The target is a penicillin-binding C-terminal domain-containing protein from Geobacteraceae.

Target sequence: MPRIAYPPERTIIVIDPDIPEANQLVFFEADNAGSTDIRWKLNGEVLPPGEQGRRWAPRPGKYDLALADNAGKVQDTVSFEVRGDVARHGDVTTRF

Starting antibody Fv, numbered sequentially along each chain: VH: EVQLVESGGGLVQPGGSLRLSCAASEFTFRGYDFSWVRQAPGKGLEWVSVIYFNGRTYYADSVKGRFTISRDNSKNTLYLQMNSLRAEDTGVYYCARNTPFGILYWGQGTLVTVSS VL: DIQMTQSPSSLSASVGDRVTITCQASQDIYPLLNWYQQKPGKAPKLLIFDASKLHTGVPSRFSASGSGTDFTFTISSLQPEDIATYYCHQFHGNSSTFGQGTRLEIK

Co-folded model of the target and the binder:
């Protein structure tokens, strides 16, 4: 039966503001999903199919991640949290 | 087979309230998301609300603050509490079970008429 | 809410004609768009999901394409049983939205 391999329940992911967004994407991983008829849902929102739907640019907050089958049954869930700041901008006017 | 049966429709005056129910059979409610979709006579489909398996809810702007979607997983029943009803709320109300591919399973609908 | 603009609102065509219906979303909904058929007095029936994939049992004369904001639905050779109203439906984000519908009639 399908299950979420990453992130584990109650994982805390920390954003590093000094690393570009593209270099700290979160990749959602599932075990026992060999038929590929599952879909990711994040806080209820259905994510796109395929790789686009499982590559995620983290934002600070608390999240419920779910796997659902093609009949709509939720197969597994995890809760995780993202902490930290997004990449900073060098705003000369605010420095002065 | 998946079956959803709406009930609770009827005639109500503007400003009134009505509670719709949707009973499920042939499956266990727990672990599914559900929607209400309405259709005014001779008009198109309008999504009303969703309740996710974890209890999160969202509403169309046209009903936000007046309608409340809820579920009782132990009774396999979905509800829509409709308050402050207006004439434009008139229509057939469908309950539906969502899939990740959209709304696949629909009930037969229940008619709500808001009229003086 | 994401707005869905469906056109035309009605269409009359002959048996055997190619019929095309379009939907435009107010923002990127990348392939999370469905097409439904509704006959009078009946609940809607899913035809197409993920913008282009036929639901089980749907005849191959139905097809659809698009991504992002612009979506097209086609019946390659119209049959008498295809008289219905057709809706696009976005299922992305925290709300969903139907197009206004296209009523299809046979000449």
């Amino acid at each position: 039966m399908p299950r979420i391999a990453y992130p584990p329940e109650r994982t805390i992911i920390v954003i590093d503001p000094d690393i570009p967004e593209a270099n700290q994407l979160v990749f959602f991983e599932a075990d026992n999903a060999g038929s590929t008829d599952i879909r990711w849902k994040l806080n209820g929102e259905v994510l796109p199919p395929g790789e686009q739907g499982r590559r995620w640019a983290p934002r600070p907050g608390k999240y419920d991640l779910a796997l659902a089958d093609n009949a709509g049954k939720v197969q597994d869930t995890v809760s995780f949290e993202v902490r930290g700041d997004v990449a900073r901008h060098g705003d000369v006017t605010t420095r002065f | 087979e998946v079956q959803l049966v709406e009930s609770g429709g009827g005639l109500v005056q503007p400003g009134g309230s009505l509670r719709l129910s949707c009973a499920a059979s042939e499956f266990t409610f727990r672990g599914y998301d559900f929607s209400w979709v309405r259709q005014a006579p001779g008009k198109g489909l309008e999504w009303v609300s969703v309740i996710y398996f974890n209890g999160r809810t969202y509403y169309a702007d046209s009903v936000k603050g007046r309608f409340t979607i809820s579920r009782d997983n132990s009774k396999n029943t979905l509800y829509l509490q409709m308050n402050s009803l207006r004439a434009e709320d008139t229509g057939v109300y469908y309950c539906a079970r969502n899939t990740p591919f959209g709304i696949l399973y629909w009930g037969q609908g229940t008619l709500v008429t808001v009229s003086s | 809410d994401i707005q869905m603009t469906q056109s035309p609102s009605s269409l009359s065509a002959s048996v055997g004609d190619r019929v095309t219906i379009t939907c435009q979303a107010s923002q990127d909904i990348y392939p999370l768009l469905n097409w439904y058929q509704q006959k009078p007095g009946k609940a809607p029936k899913l035809l197409i999901f993920d913008a282009s994939k036929l639901h089980t049992g749907v005849p191959s004369r139905f097809s659809a394409s698009g991504s992002g904001t612009d979506f097209t639905f086609t019946i390659s050779s119209l049959q008498p049983e295809d008289i219905a109203t057709y809706y696009c439906h976005q299922f992305h984000g925290n709300s969903s939205t139907f197009g206004q519908g296209t009523r299809l009639e046979i000449k």

All structures and outcomes here come from computation rather than measurement.

## Design 1: light-chain D50E

With light-chain D50E, predicted affinity decreases relative to the starting design, which remains the incumbent. Light-chain Asp50 forms a salt bridge with target Arg39. Glutamate keeps the charge but adds a methylene, and the complex can no longer be modelled with confidence, suggesting that length matters here too.

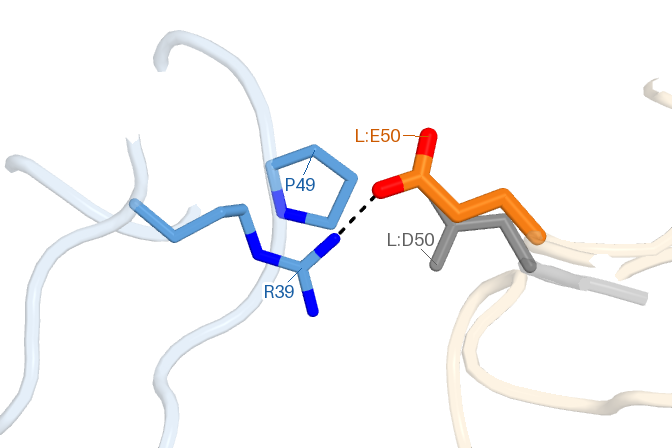
Light-chain D50E beside target Arg39 and Pro49, with the old side chain gray, the new one orange and the target blue. These views use one predicted model apiece and draw its polar contacts as dashes; the description keeps to bonds found in a majority of the models.

## Design 2: light-chain L32F

Provided light-chain L32F is present, the binder's hold is predicted to tighten. Leucine only grazes target Arg39, Val46, Pro48 and Pro49, whereas phenylalanine packs against Val46, Leu47 and Pro48. The broader ring probably covers this nonpolar loop better, outweighing contacts lost by light-chain Tyr30 and Phe91. This becomes the incumbent.

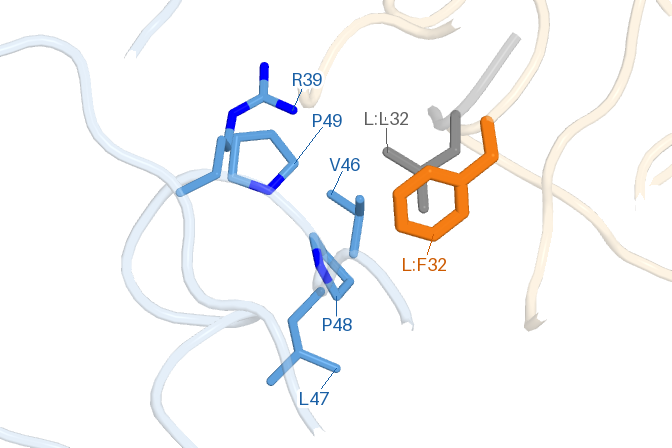
Light-chain L32F with target Arg39 and Val46 through Pro49.

## Design 3: heavy-chain N98R/F101I, light-chain G93P

Compared with the incumbent, the binder carrying heavy-chain N98R/F101I and light-chain G93P shows a predicted loss of affinity. Arg98 finds no stable partner, and Ile101 keeps phenylalanine's contact with target Asn70 but not Arg39. Pro93 packs against target Glu45 and other contacts appear, but backbone hydrogen bonds to target Val74 and Arg39 disappear, as does a salt bridge to Asp64. No single mutation can be blamed.

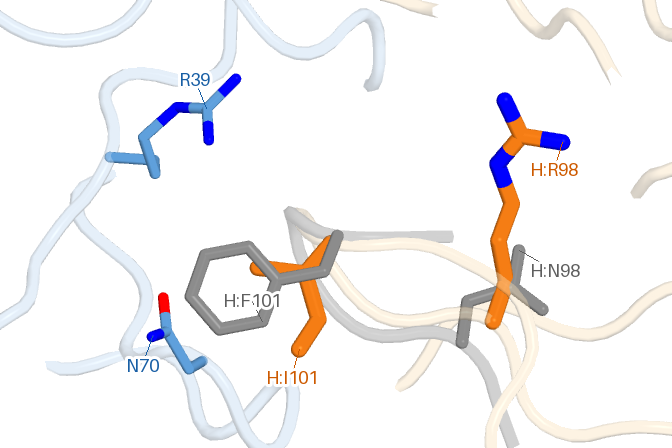
Heavy-chain N98R/F101I with target Arg39 and Asn70.

## Design 4: heavy-chain R56N, light-chain F91S

By the model's reckoning, heavy-chain R56N with light-chain F91S makes a weaker binder than the incumbent. Arg56 hydrogen-bonds to target Asn43 and pairs with Asp64, while the shorter, neutral asparagine merely brushes Asn43. Neither residue at light-chain 91 makes a lasting contact, so the arginine is the likelier loss.

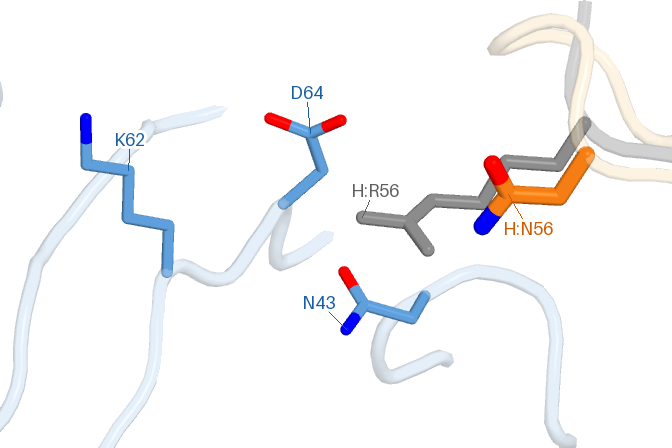
Heavy-chain R56N with target Asn43, Lys62 and Asp64.

## Design 5: heavy-chain F53Y/T99A/P100S

The heavy-chain F53Y/T99A/P100S variant is predicted to bind more tightly than the incumbent, and replaces it. Tyr53 preserves the ring's packing on target Ala66, Val74 and Thr77, and its hydroxyl adds a hydrogen bond to Asp64. Ala99 keeps target Ala71 but releases Gly72. Where Pro100 lay against target Arg39, Ala68 and Asp69, serine packs on Arg39 and Asn70 and hydrogen-bonds to the backbones of Asp69 and Asn70.

Unlike proline, serine has both a hydroxyl and a backbone NH to donate. The new bonds plausibly offset losses elsewhere, including heavy-chain Arg56's salt bridge, though the credit is shared among the mutations.

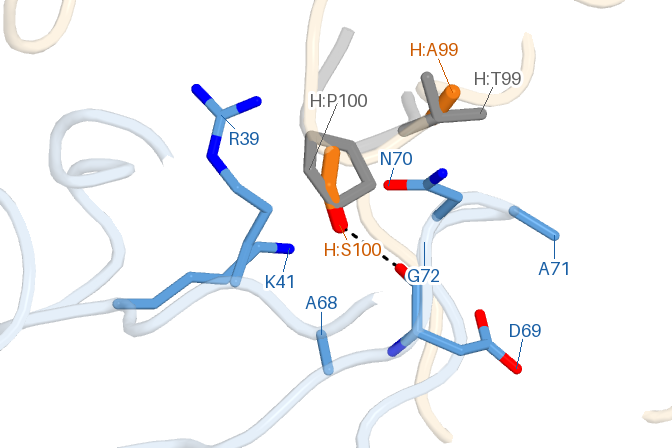
Heavy-chain T99A/P100S with target Arg39, Lys41 and Ala68 through Gly72.

## Design 6: heavy-chain Y53M/R56T

With heavy-chain Y53M/R56T, predicted affinity falls far below the incumbent's. Methionine, lacking ring and hydroxyl, retains only target Val74, and threonine loses arginine's hold on target Asn43. Heavy-chain Asn54 also loses its hydrogen bond to target Asp64, and heavy-chain Gly31 its backbone bond to Val74. This side of the interface appears to loosen as a whole.

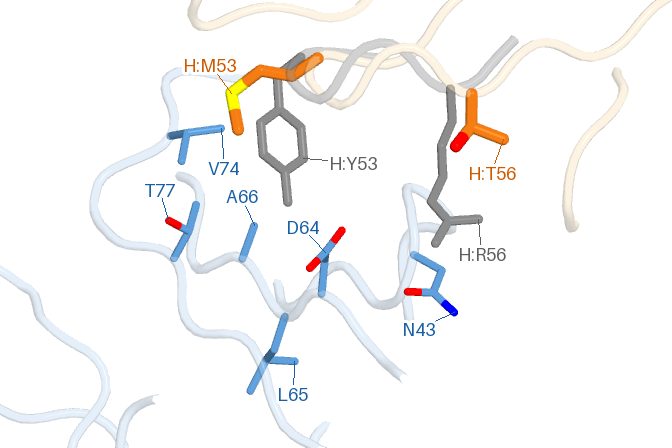
Heavy-chain Y53M/R56T with target Asn43, Asp64, Ala66, Val74 and Thr77.

## Design 7: light-chain G93D

Once light-chain G93D is introduced, the binder's hold is expected to loosen sharply. Both residues only skim target Glu45, while target Asp64 trades its bond with heavy-chain Tyr53 for a salt bridge with Arg56. These contacts hardly explain so large a drop. Charge repulsion may contribute, but proline here also accompanied a loss, so the loop may need glycine's backbone freedom.

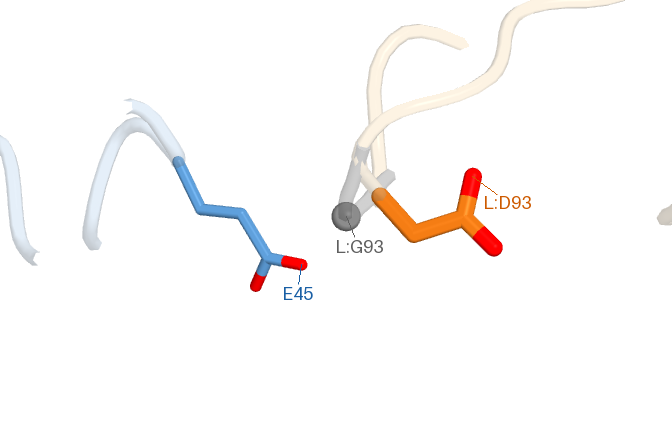
Light-chain G93D beside target Glu45.

## Design 8: heavy-chain R30S/S100R, light-chain K53L

Against the incumbent, heavy-chain R30S/S100R with light-chain K53L shows a large predicted loss of affinity. No reliable pose emerges. Arg30 and Lys53 had only marginal contacts, with target Lys73 and Pro49 respectively. Suspicion therefore falls on position 100, where a long cation replaces a small hydrogen-bonding residue next to target Arg39.

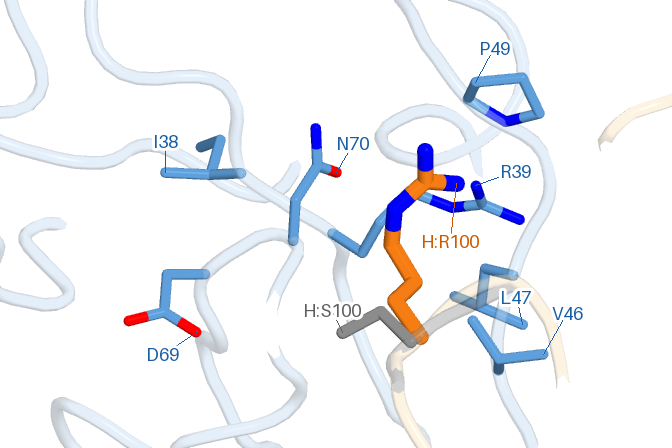
Heavy-chain S100R laid onto the earlier design's pose, with target Arg39, Val46, Asp69 and Asn70.

## Design 9: heavy-chain R56K/F101Y, light-chain N94S

The model rates heavy-chain R56K/F101Y with light-chain N94S a weaker binder than the incumbent. Lysine keeps arginine's charge but not its contact with target Asn43, and Tyr101 packs on target Asn70 as phenylalanine did. Ser94 gains hydrogen bonds to target Glu45, and light-chain His92 engages Val46. However, heavy-chain Tyr53 and Asn54 both let go of target Asp64, which may matter more.

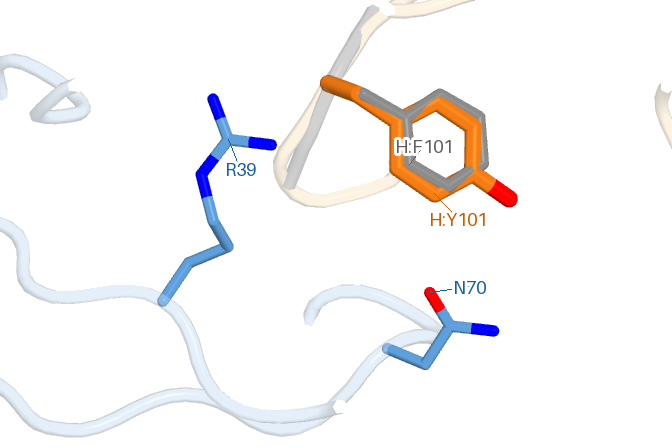
Heavy-chain F101Y with target Arg39 and Asn70.

## Design 10: heavy-chain G31L, light-chain F91S

The variant with heavy-chain G31L and light-chain F91S binds more tightly than the incumbent in the prediction, and takes its place. Leu31 keeps glycine's backbone hydrogen bond to target Val74 and adds packing against Lys73 and Val74. Ser91 gives up a contact with target Val46 that phenylalanine had regained in design 5. The added nonpolar contact from leucine is the likely benefit, although neither mutation is tested alone.

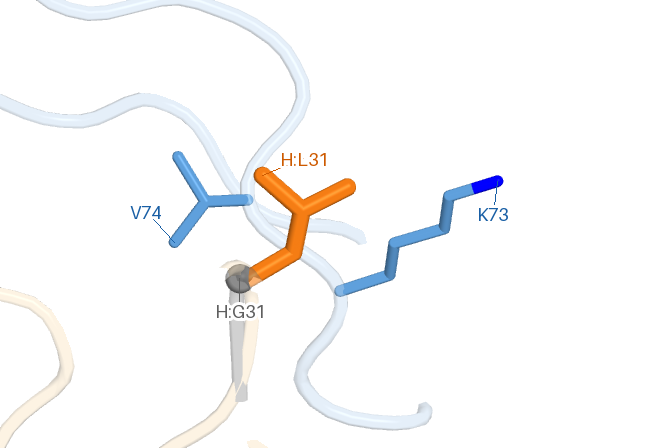
Heavy-chain G31L with target Lys73 and Val74.

## Design 11: heavy-chain A99R, light-chain F49W

With heavy-chain A99R and light-chain F49W, computed affinity drops steeply from the incumbent's. Ala99 sat against target Ala71, and framework Phe49 at the fringe of target Asn70. Both replacements are larger and may crowd this loop, but the modelled complex is too uncertain to show it.

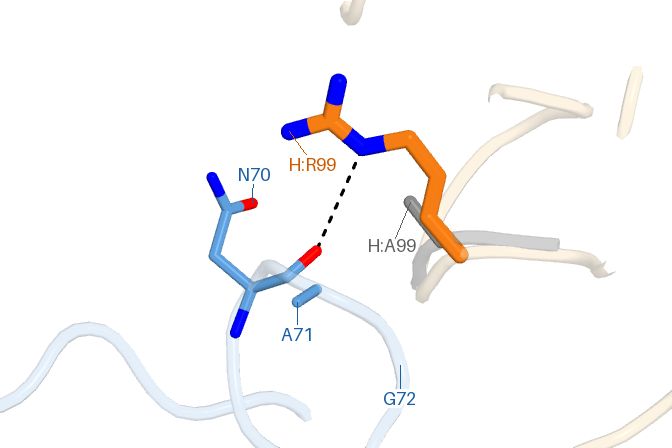
Heavy-chain A99R with target Asn70, Ala71 and Gly72.

## Design 12: heavy-chain Y32F/Y53D/R56Y

Given heavy-chain Y32F/Y53D/R56Y, the binder's hold is predicted to slacken greatly. There is no trustworthy pose to inspect. Tyr32, which lay on target Gly72 and Lys73, loses its hydroxyl, and the arginine against target Asn43 is replaced. Asp53 is perhaps most damaging, since it removes the ring and brings a negative charge toward target Asp64.

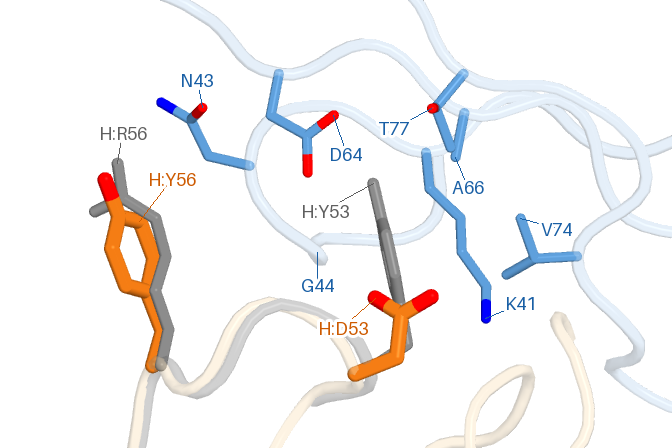
Heavy-chain Y53D/R56Y laid onto the earlier design's pose, with target Asn43, Asp64, Ala66, Val74 and Thr77.

## Design 13: heavy-chain L31D/Y52H, light-chain G93N

Relative to the incumbent, heavy-chain L31D/Y52H with light-chain G93N shows a loss of modelled affinity. Asp31 retains the backbone bond and the contact with target Lys73, but no longer packs on Val74, consistent with a nonpolar preference. His52 rests on target Gly44 as tyrosine did, and Asn93 stays at the margin of target Glu45. As in design 7, target Asp64 switches from heavy-chain Tyr53 to Arg56.

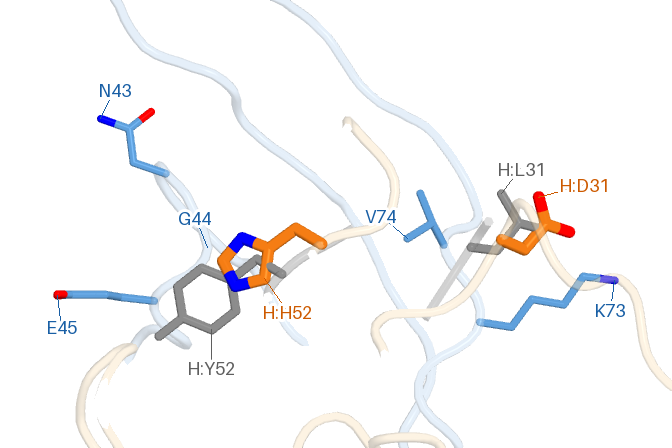
Heavy-chain L31D/Y52H with target Gly44, Lys73 and Val74.

## Design 14: heavy-chain Y32F/D33Y

By the model's estimate, heavy-chain Y32F/D33Y is a much weaker binder than the incumbent. It cannot be placed confidently on the target. Asp33 formed a salt bridge with target Lys41, which bulky, neutral tyrosine cannot reproduce. That seems the main cost, though Y32F, beside target Gly72 and Lys73, may contribute.

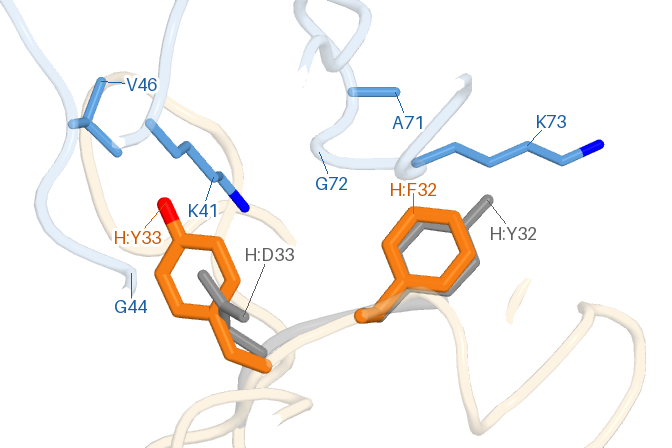
Heavy-chain Y32F/D33Y laid onto the earlier design's pose, with target Lys41, Gly72 and Lys73.

## Design 15: heavy-chain D33T, light-chain F49Q

The variant with heavy-chain D33T and light-chain F49Q is expected to bind far less tightly than the incumbent. Gln49 turns a glancing contact with target Asn70 into a hydrogen bond. Thr33, however, forfeits the salt bridge to target Lys41, and heavy-chain Leu31 slips off Val74. A small neutral residue at 33 also accompanies a large loss, pointing to the charge as what matters.

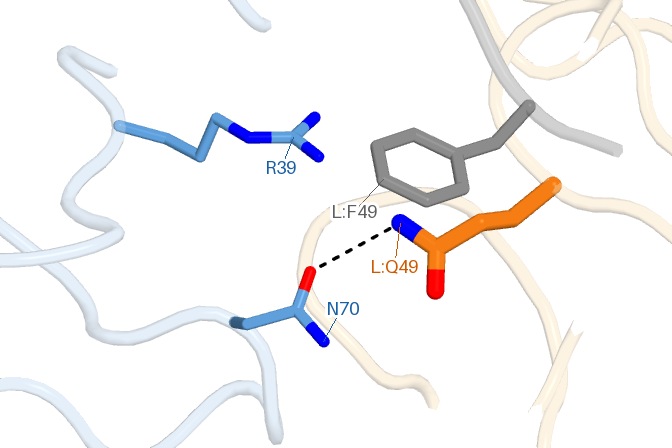
Light-chain F49Q with target Arg39 and Asn70.

## Design 16: heavy-chain S100Y

With heavy-chain S100Y, predicted affinity is greatly reduced relative to the incumbent. Tyrosine touches more of the target, spanning Asp37, Arg39, Val46, Ala68, Asp69 and Asn70, but loses serine's hydrogen bonds to the Asp69 and Asn70 backbones. Heavy-chain Leu31 also leaves target Val74. Broader contact apparently cannot replace a compact polar fit.

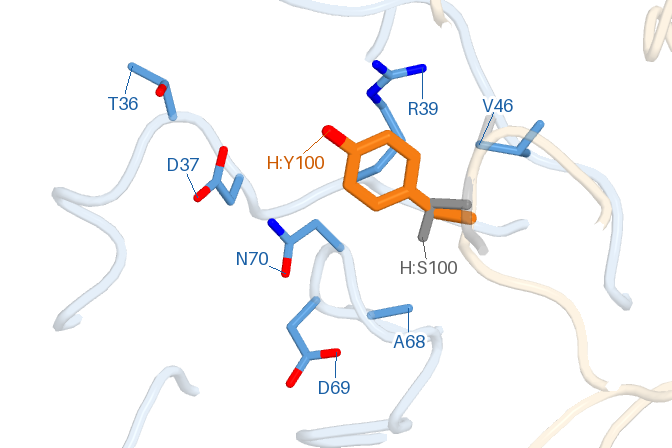
Heavy-chain S100Y with target Asp37, Arg39, Val46 and Ala68 through Asn70.

## Design 17: heavy-chain Y32K/S100Q

Provided heavy-chain Y32K/S100Q is present, the predicted hold weakens greatly. The pose is again unresolved. Lys32 replaces a ring with a positive charge near target Lys73. Gln100 is polar but probably too long to reproduce serine's bonds to the target backbone.

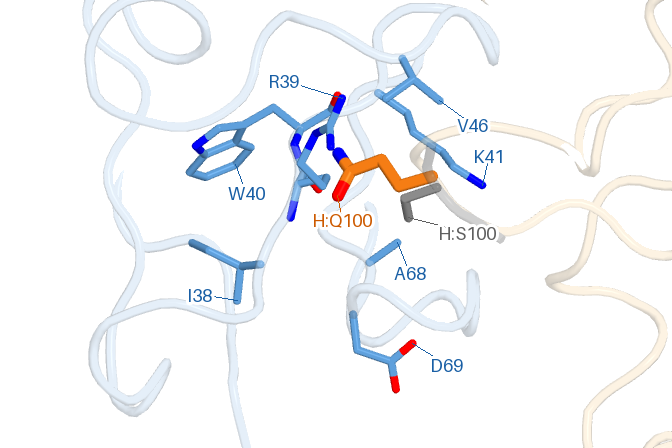
Heavy-chain S100Q laid onto the earlier design's pose, with target Arg39, Lys41, Ala68 and Asp69.

## What the predictions favor

Design 10 is the best overall, with a confidently modelled interface and far stronger predicted binding than the start. It carries heavy-chain G31L/F53Y/T99A/P100S and light-chain L32F/F91S.

Final sequence: VH: EVQLVESGGGLVQPGGSLRLSCAASEFTFRLYDFSWVRQAPGKGLEWVSVIYYNGRTYYADSVKGRFTISRDNSKNTLYLQMNSLRAEDTGVYYCARNASFGILYWGQGTLVTVSS VL: DIQMTQSPSSLSASVGDRVTITCQASQDIYPFLNWYQQKPGKAPKLLIFDASKLHTGVPSRFSASGSGTDFTFTISSLQPEDIATYYCHQSHGNSSTFGQGTRLEIK

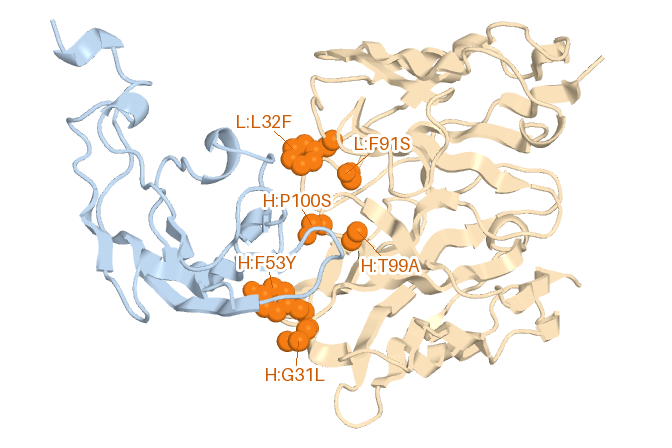
The final complex, with the target pale blue, the binder pale orange and side chains that differ from the start as orange spheres.

The predictions favor aspartates at heavy-chain 33 and light-chain 50, opposite target Lys41 and Arg39. Nonpolar target surfaces suit phenylalanine at light-chain 32, against Val46 to Pro48, and apparently leucine at heavy-chain 31, against Val74. Heavy-chain Tyr53 combines ring packing with a bond to target Asp64, supported by heavy-chain Asn54. Along target Asp69 to Ala71, small residues fare best: heavy-chain Ala99 and Ser100.

The results argue for keeping heavy-chain Tyr32 and Arg56, though neither is changed alone, and light-chain Gly93. They disfavor bulk at heavy-chain 99 and 100, lengthening light-chain Asp50, neutralizing heavy-chain Asp33, and gaining peripheral contacts at the expense of the hydrogen bonds to target Asp64.